# Redesigning a minibinder against an acyl carrier protein from Reyranella

Target, the Reyranella acyl carrier protein: MSIKVTEQGVREIIAGVVERVCTDDLQASEDFYDFGFDSLDHAQILMRIEEVFGVLIAEDDLDDCRSIEAIIEYAARPVGQAC

Starting minibinder: NESDEEILEEIIERLREEREEFIENIERIKRRLAENGEDVEEFKRRMRRFLVRFFSDYQERVKERIGGRDEELLEEIDELFEEVLEELIEVIEQ

The two are predicted to dock like this:
């Protein structure tokens, strides 16, 4: 499935998951924990990303997916390209 | 002392709310995977490790916020997290 991960899509997920704080000011490049999210918020976001977009973030890559931009970049990586 | 009690009440309330949301998410994903013929058993293994990792990280932040001055409170926090994780793991394994 090639559902594209977009900034608006990720922002909609975050707004639905993190209801205890206003997330309108969260910048796309801003680290979630610097903004004030905690690890439970982070986990919920990543679970919803998997559910909505079908993106599986490898266990070793979880710490790299701590911003809207990082998640989009991770999801855009071509599967099967040589590196 | 009053600050510690407020922290504990906050944590209990937060975990109660998060537990409900994690349960719903786990059940939704398991249902979708099964309907699509996808590997539910791999999800169970991955999700268990995922939850232990993120809950342990949150637990450490809570204990840092409290500090080391109240050993009984720290133990109470540990028991609370163990209970929540055990329940979530049971939901995963269903």
């Amino acid at each position: 499935m090639s559902i594209k991960v977009t900034e608006q899509g990720v922002r909609e997920i975050i707004a639905g998951v993190v209801e205890r704080v206003c997330t309108d000011d969260l910048q796309a490049s801003e680290d979630f924990y610097d903004f004030g999210f905690d690890s439970l918020d982070h986990a919920q976001i990543l679970m919803r990303i998997e559910e909505v977009f079908g993106v599986l973030i490898a266990e070793d890559d979880l710490d790299d997916c701590r911003s809207i931009e990082a998640i989009i970049e991770y999801a855009a990586r071509p599967v099967g390209q040589a590196c | 002392n009053e600050s510690d009690e407020e922290i504990l009440e906050e944590i209990i309330e937060r975990l109660r709310e998060e537990r409900e949301e994690f349960i719903e998410n786990i059940e939704r994903i398991k249902r979708r995977l099964a309907e699509n013929g996808e590997d539910v058993e791999e999800f169970k293994r991955r999700m268990r490790r995922f939850l232990v990792r993120f809950f342990s990280d949150y637990q450490e932040r809570v204990k840092e916020r409290i500090g080391g001055r109240d050993e009984e409170l720290l133990e109470e926090i540990d028991e609370l997290f163990e209970e929540v994780l055990e329940e979530l793991i049971e939901v995963i394994e269903q």

All structures and binding outcomes described here were predicted by a model rather than measured.

## F22->V and Y58->R

In the starting design, the first incumbent, binder F22 rested against target A43, Q44 and M47. Binder Y58 touched target D38 and L40 and made a backbone hydrogen bond to S39.

Together, F22->V and Y58->R greatly decreased predicted affinity. The variant could not be placed reliably on the target, so its contacts are unknown. Losing two aromatic rings probably removed too much packing surface.

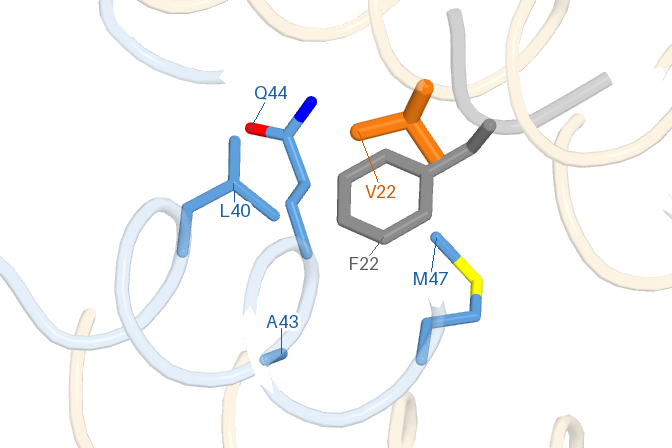
F22->V beside target L40, A43, Q44 and M47, with the old side chain gray, the new one orange and target residues blue. Each close-up shows one of several predicted models, with close polar atoms joined by dashes; the description keeps to bonds found in a majority of the models.

## F50->M and R61->E

Binder F50 lay on a hydrophobic patch formed by target A43, L46, M47 and L62, while binder R61 had no lasting contact.

Carrying F50->M and R61->E, the binder was essentially unchanged in predicted binding, and the incumbent stayed. Methionine, flexible and nonpolar, reached the same patch. E61 hydrogen-bonded to target S39 but sat near the like charge of D38, and binder F54 and Y58 lost their backbone bonds to S39. Gains and losses may have cancelled.

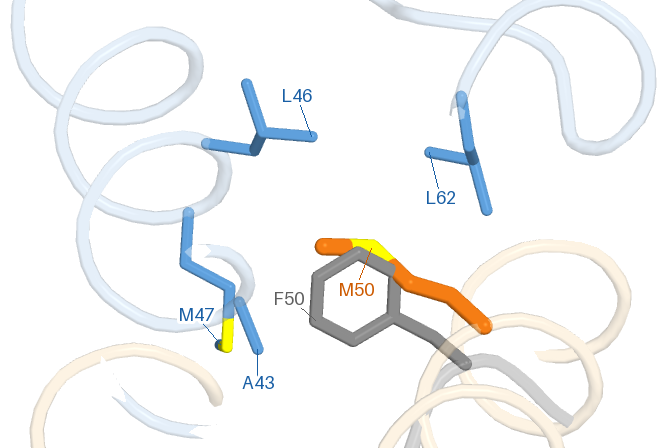
F50->M among target A43, L46, M47 and L62.

## R14->P and R28->L

Binder R14 formed salt bridges with target D38 and D41 and touched L40, despite the nearby positive R20. Binder R28 bridged to target E51, close to R48.

With R14->P and R28->L, the modelled association deteriorated sharply. P14 made no stable contact, and L28 touched target E51 without pairing with its charge. The lost salt bridges are a likely cause, and proline may also have disturbed the first helix.

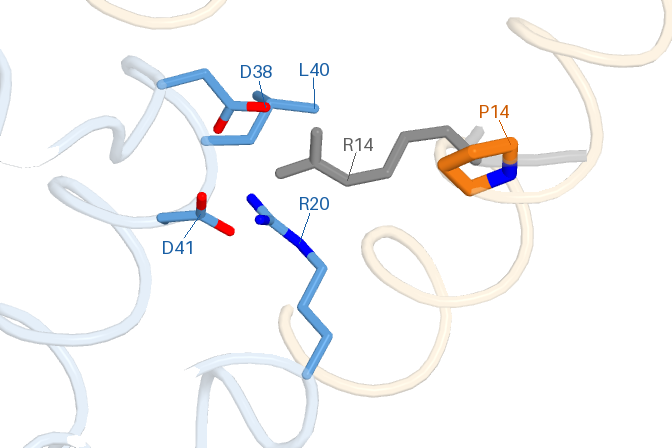
R14->P near target R20, D38, L40 and D41.

## R14->V and Y58->R

Binder R14 and Y58 both met target D38 and L40, from the first and second helices respectively.

The R14->V, Y58->R variant was predicted to bind far less tightly than the incumbent, and no dependable pose emerged. Valine cannot form salt bridges, and an arginine at 58 apparently did not compensate.

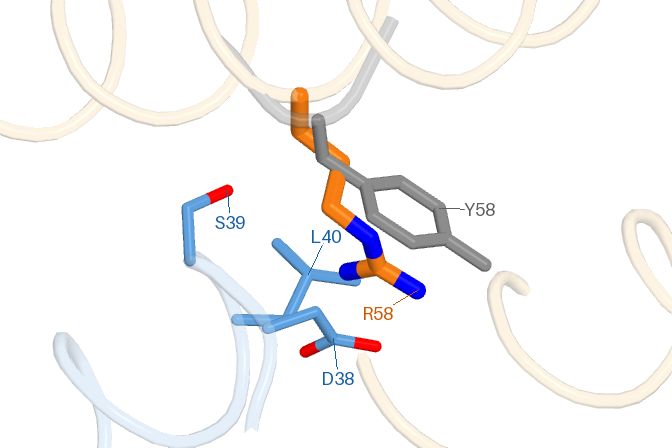
Y58->R near target D38, S39 and L40, laid onto the incumbent's pose.

## R14->Y and Y58->L

The same binder pair was changed again: R14, which bridged to target D38 and D41, and Y58, which lay against D38 and L40.

R14->Y with Y58->L cut predicted affinity heavily, again leaving the pose uncertain. Bulk and hydrophobicity seemed insufficient here, although the missing charge and the missing ring at 58 could not be judged separately.

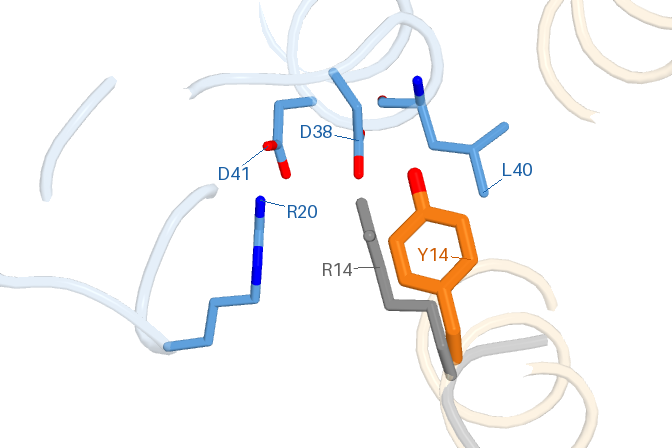
R14->Y near target R20, D38, L40 and D41, laid onto the incumbent's pose.

## R46->L and F50->R

Binder R46 paired with target E50 and touched L56. Binder F50 covered the patch around target L46 and M47.

Carrying R46->L and F50->R, the binder was about level with the incumbent in predicted binding and did not replace it. L46 only grazed the target, but R50 took over the salt bridge to target E50, hydrogen-bonded to the I57 backbone and touched L62. Binder I26 and F54 gained contacts with target M47 and L46, perhaps making up for the lost ring.

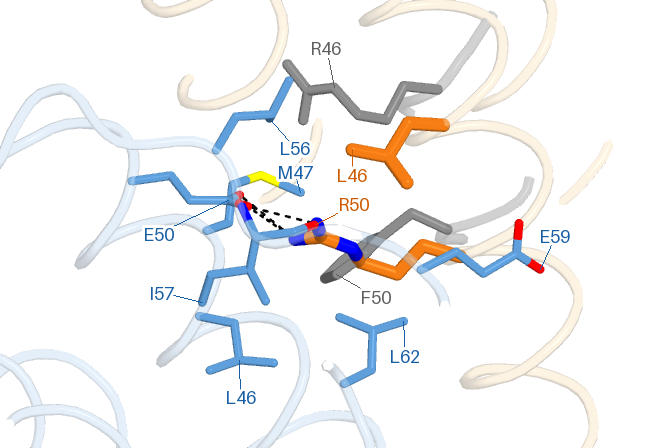
R46->L and F50->R near target L46, M47, E50, L56, I57, E59 and L62.

## R32->K and F50->M

Binder R32 only brushed target E50 and E51, whereas binder F50 sat squarely on the hydrophobic patch.

With R32->K and F50->M, the modelled association held, and the incumbent remained. K32 was similarly peripheral. M50 kept target A43, M47 and L62, while binder F54 picked up L46. Position 50 evidently did not need an aromatic ring.

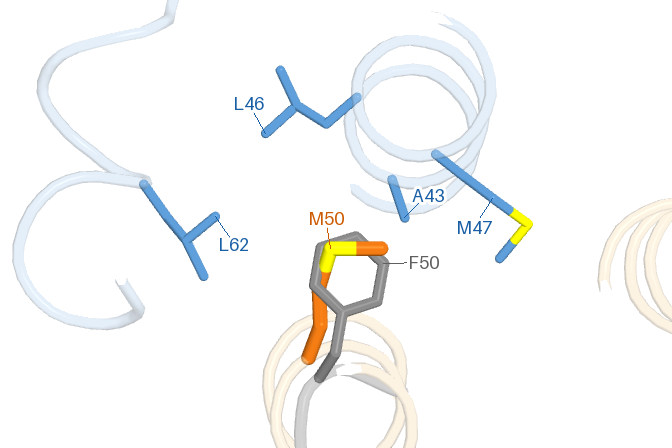
F50->M against target A43, L46, M47 and L62.

## R14->E and R28->E

These mutations reversed the charges of binder R14, partner of target D38 and D41, and binder R28, partner of target E51.

The R14->E, R28->E variant was predicted to bind much more weakly. Neither glutamate held a contact, binder E18 and E21 lay near target D38 and D41, and binder F22 lost target A43 and M47. Repulsion from the acidic surface probably displaced the first helix.

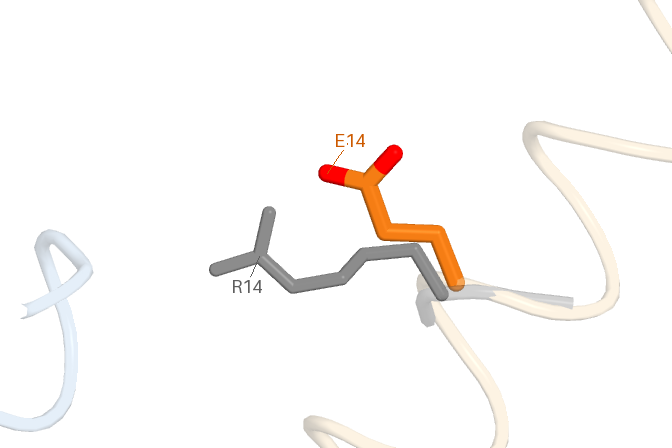
R14->E with the earlier binder laid onto the new pose, where no target residue is close enough to be drawn.

## E18->S and R61->E

Binder E18 touched target L40 and hydrogen-bonded to Q44, but lay near the like charge of D41. Binder R61 had no regular partner.

E18->S and R61->E increased predicted affinity, and this variant became the incumbent. S18 kept target L40 and gave up the Q44 bond, while E61 hydrogen-bonded to S39, including its backbone. Binder F22 also reached target L40, and binder N25 switched its hydrogen bond from target Q44 to E51.

Because R61->E had brought no net gain alongside F50->M, relief of repulsion at position 18 is an attractive explanation. Neither mutation was tested alone, however.

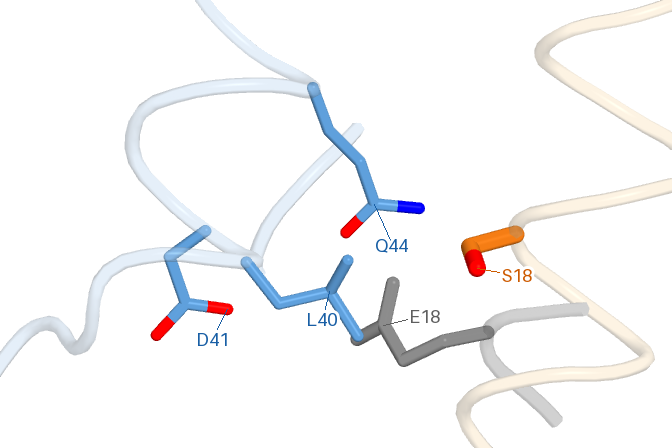
E18->S beside target L40, D41 and Q44.

## R32->F and L51->F

In the new incumbent, binder R32 hydrogen-bonded to the backbone of target E51, and binder L51 just reached target M47.

Carrying R32->F and L51->F, the binder showed no clear change in predicted binding, so neither was kept. F32 had no persistent contact, while F51 settled against target M47. Added packing may have offset the lost hydrogen bond, or both may have mattered little.

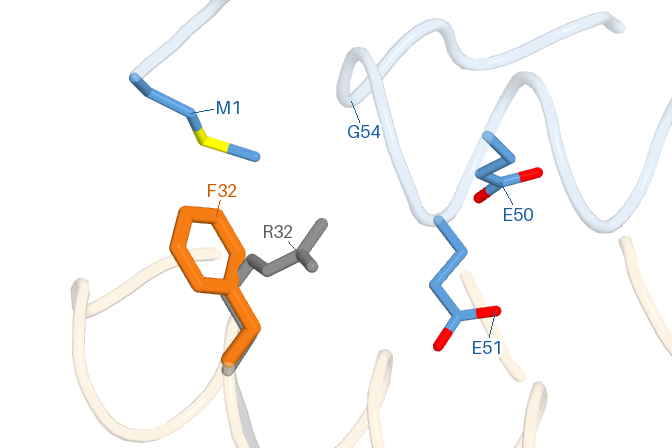
R32->F near target M1, E50, E51 and G54.

## N25->M and Y58->F

Binder N25 touched target M47 and hydrogen-bonded to E51. Binder Y58 lay against target D38 and L40.

With N25->M and Y58->F, the modelled association stayed about the same, and the incumbent stood. M25 traded its hydrogen bond for packing across target M47, R48 and E51. F58 kept both of tyrosine's partners. Set beside the arginine and leucine variants, this suggested that the ring mattered more than the hydroxyl.

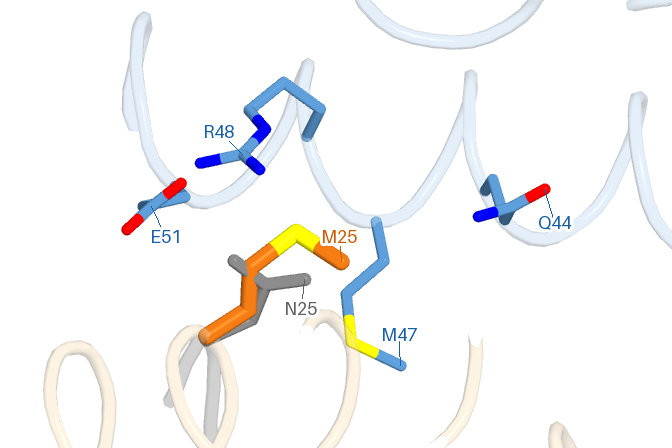
N25->M near target Q44, M47, R48 and E51.

## F22->Y and R28->Y

Binder F22 now spanned target L40, A43, Q44 and M47, and binder R28 still bridged to target E51.

The F22->Y, R28->Y variant was predicted to bind less tightly than the incumbent. Y22 lost target L40 and A43, and Y28 touched E51 without a salt bridge. A hydroxyl may fit poorly in the largely nonpolar site at 22, though the lost charge could equally have been responsible.

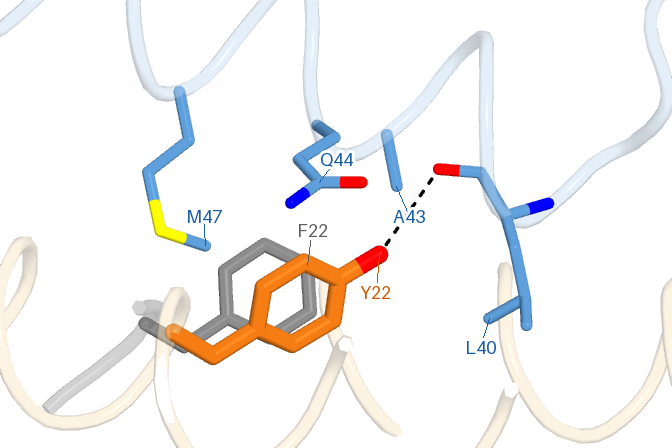
F22->Y among target L40, A43, Q44 and M47.

## R32->M and F43->M

Binder R32 bonded to the backbone of target E51, while binder F43 lay at the fringe of target E50.

R32->M with F43->M decreased predicted affinity. The methionines at 32 and 43 touched target E51 and L56 respectively, but binder N25, I29 and M47 each lost an interaction. Since phenylalanine had been tolerated at 32, losing arginine seemed an incomplete explanation. Replacing F43 may have shifted the neighboring packing.

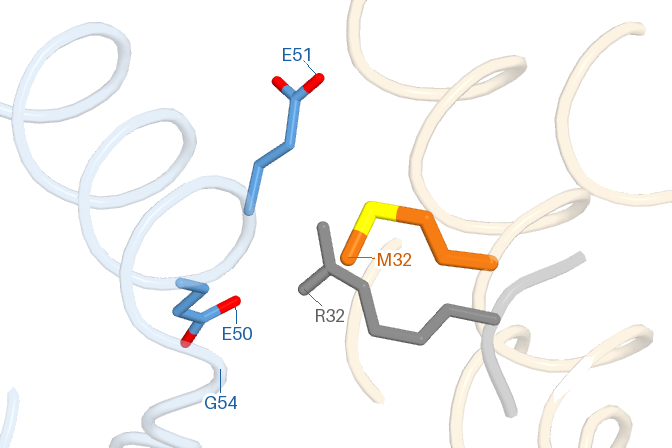
R32->M near target E50, E51 and G54.

## F43->L and F54->D

Binder F43 made only slight contact with target E50, whereas binder F54 nestled among target S39, H42, A43, L46 and L62.

Carrying F43->L and F54->D, the binder was severely impaired in predicted binding. L43 had no steady partner, and D54 managed only contact with target A43 and a backbone bond to S39. Putting a small charged group into a largely hydrophobic pocket was probably costly, although F43->L may have contributed.

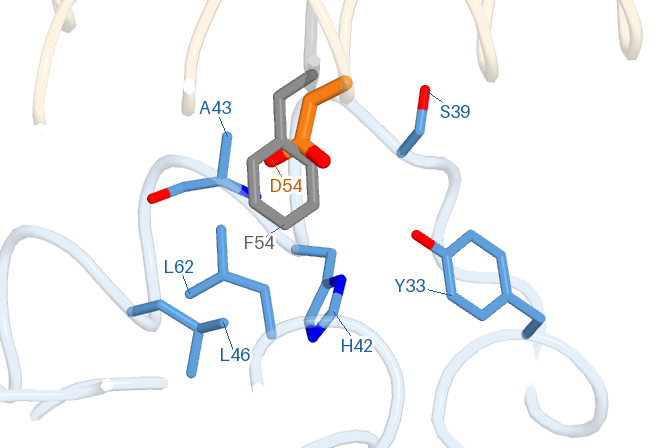
F54->D among target Y33, S39, H42, A43, L46 and L62.

## N1->S and R53->K

Binder N1, at the chain's beginning, had no stable target contact. Binder R53 formed a salt bridge with target D63.

With N1->S and R53->K, the modelled association improved, making this variant the incumbent. K53 kept the bridge and also lay against target L62, while S1 remained unengaged. Lysine may have suited these adjacent nonpolar and acidic residues better, but its effect was not isolated.

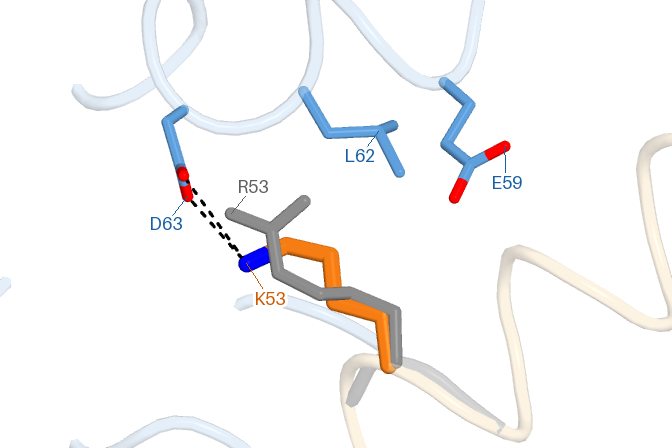
R53->K beside target E59, L62 and D63.

## R32->K and E61->H

Binder R32 bonded to the backbone of target E51, and binder E61 hydrogen-bonded to target S39.

The R32->K, E61->H variant was predicted to bind less tightly than the incumbent. K32 preserved its bond, but H61 lost hold of the target. Binder F54 and Y58 regained backbone bonds to target S39, while binder S18, N25 and I29 each lost an interaction. As R32->K had appeared in a neutral variant earlier, losing E61 was the likelier cause.

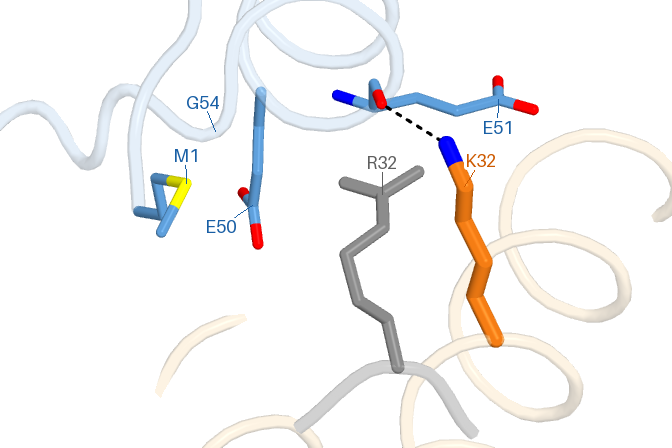
R32->K near target M1, E50, E51 and G54.

## R49->K and L88->I

Binder R49 lay against target E59 and formed a salt bridge with it. Binder L88, in the third helix, had no sustained target contact.

R49->K and L88->I did not appreciably alter predicted affinity and were not adopted. K49 reproduced arginine's interactions, and I88 remained outside the interface, suggesting that either basic residue could serve target E59.

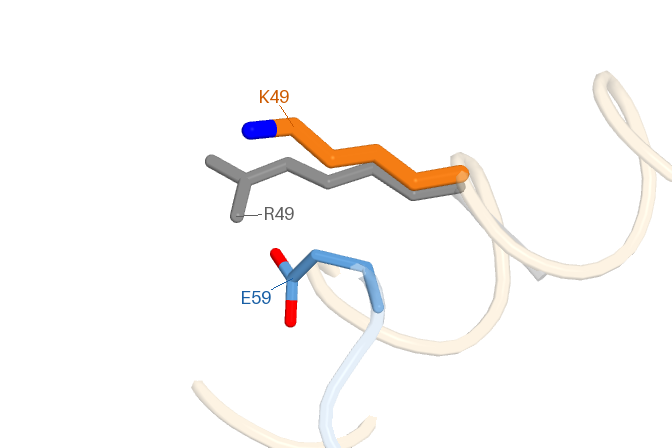
R49->K beside target E59.

## The final design and what the target favors

The best design carried N1->S, E18->S, R53->K and R61->E, and was predicted to bind better than the starting one.

Final sequence: SESDEEILEEIIERLRESREEFIENIERIKRRLAENGEDVEEFKRRMRRFLVKFFSDYQEEVKERIGGRDEELLEEIDELFEEVLEELIEVIEQ

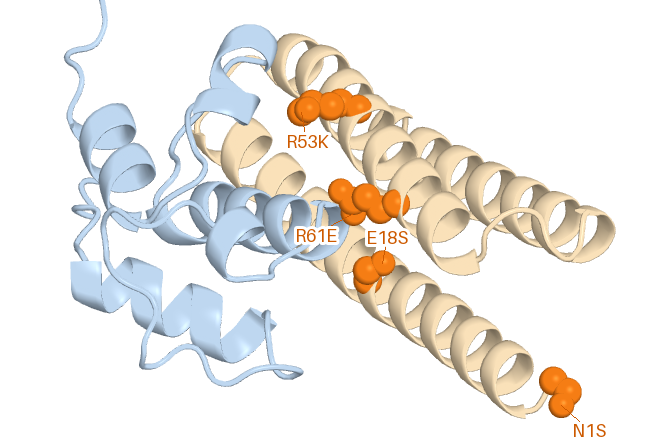
The final complex, with the target pale blue, the binder pale orange and side chains that differ from the start as orange spheres.

The predictions favored a hydrophobic center over target L40, A43, L46, M47 and L62, best served by phenylalanine at binder positions 22 and 54 and an aromatic ring at 58. Position 50 was more forgiving, accepting methionine, or arginine when paired with R46->L.

Around that center, they favored positive binder residues facing the target's acids: R14 for D38 and D41, R28 for E51, an arginine at 46 or 50 for E50, either basic residue at 49 for E59, and K53 for D63. A small neutral residue at binder 18 and a glutamate at 61, bonding to target S39, completed the preferred arrangement.

Since mutations always came in pairs, individual preferences remain inferences. The predictions argued against acids facing target D41 or E51, a charge at binder 54, and replacing R14, R28 or F43, as every variant that did so was modelled to bind more weakly.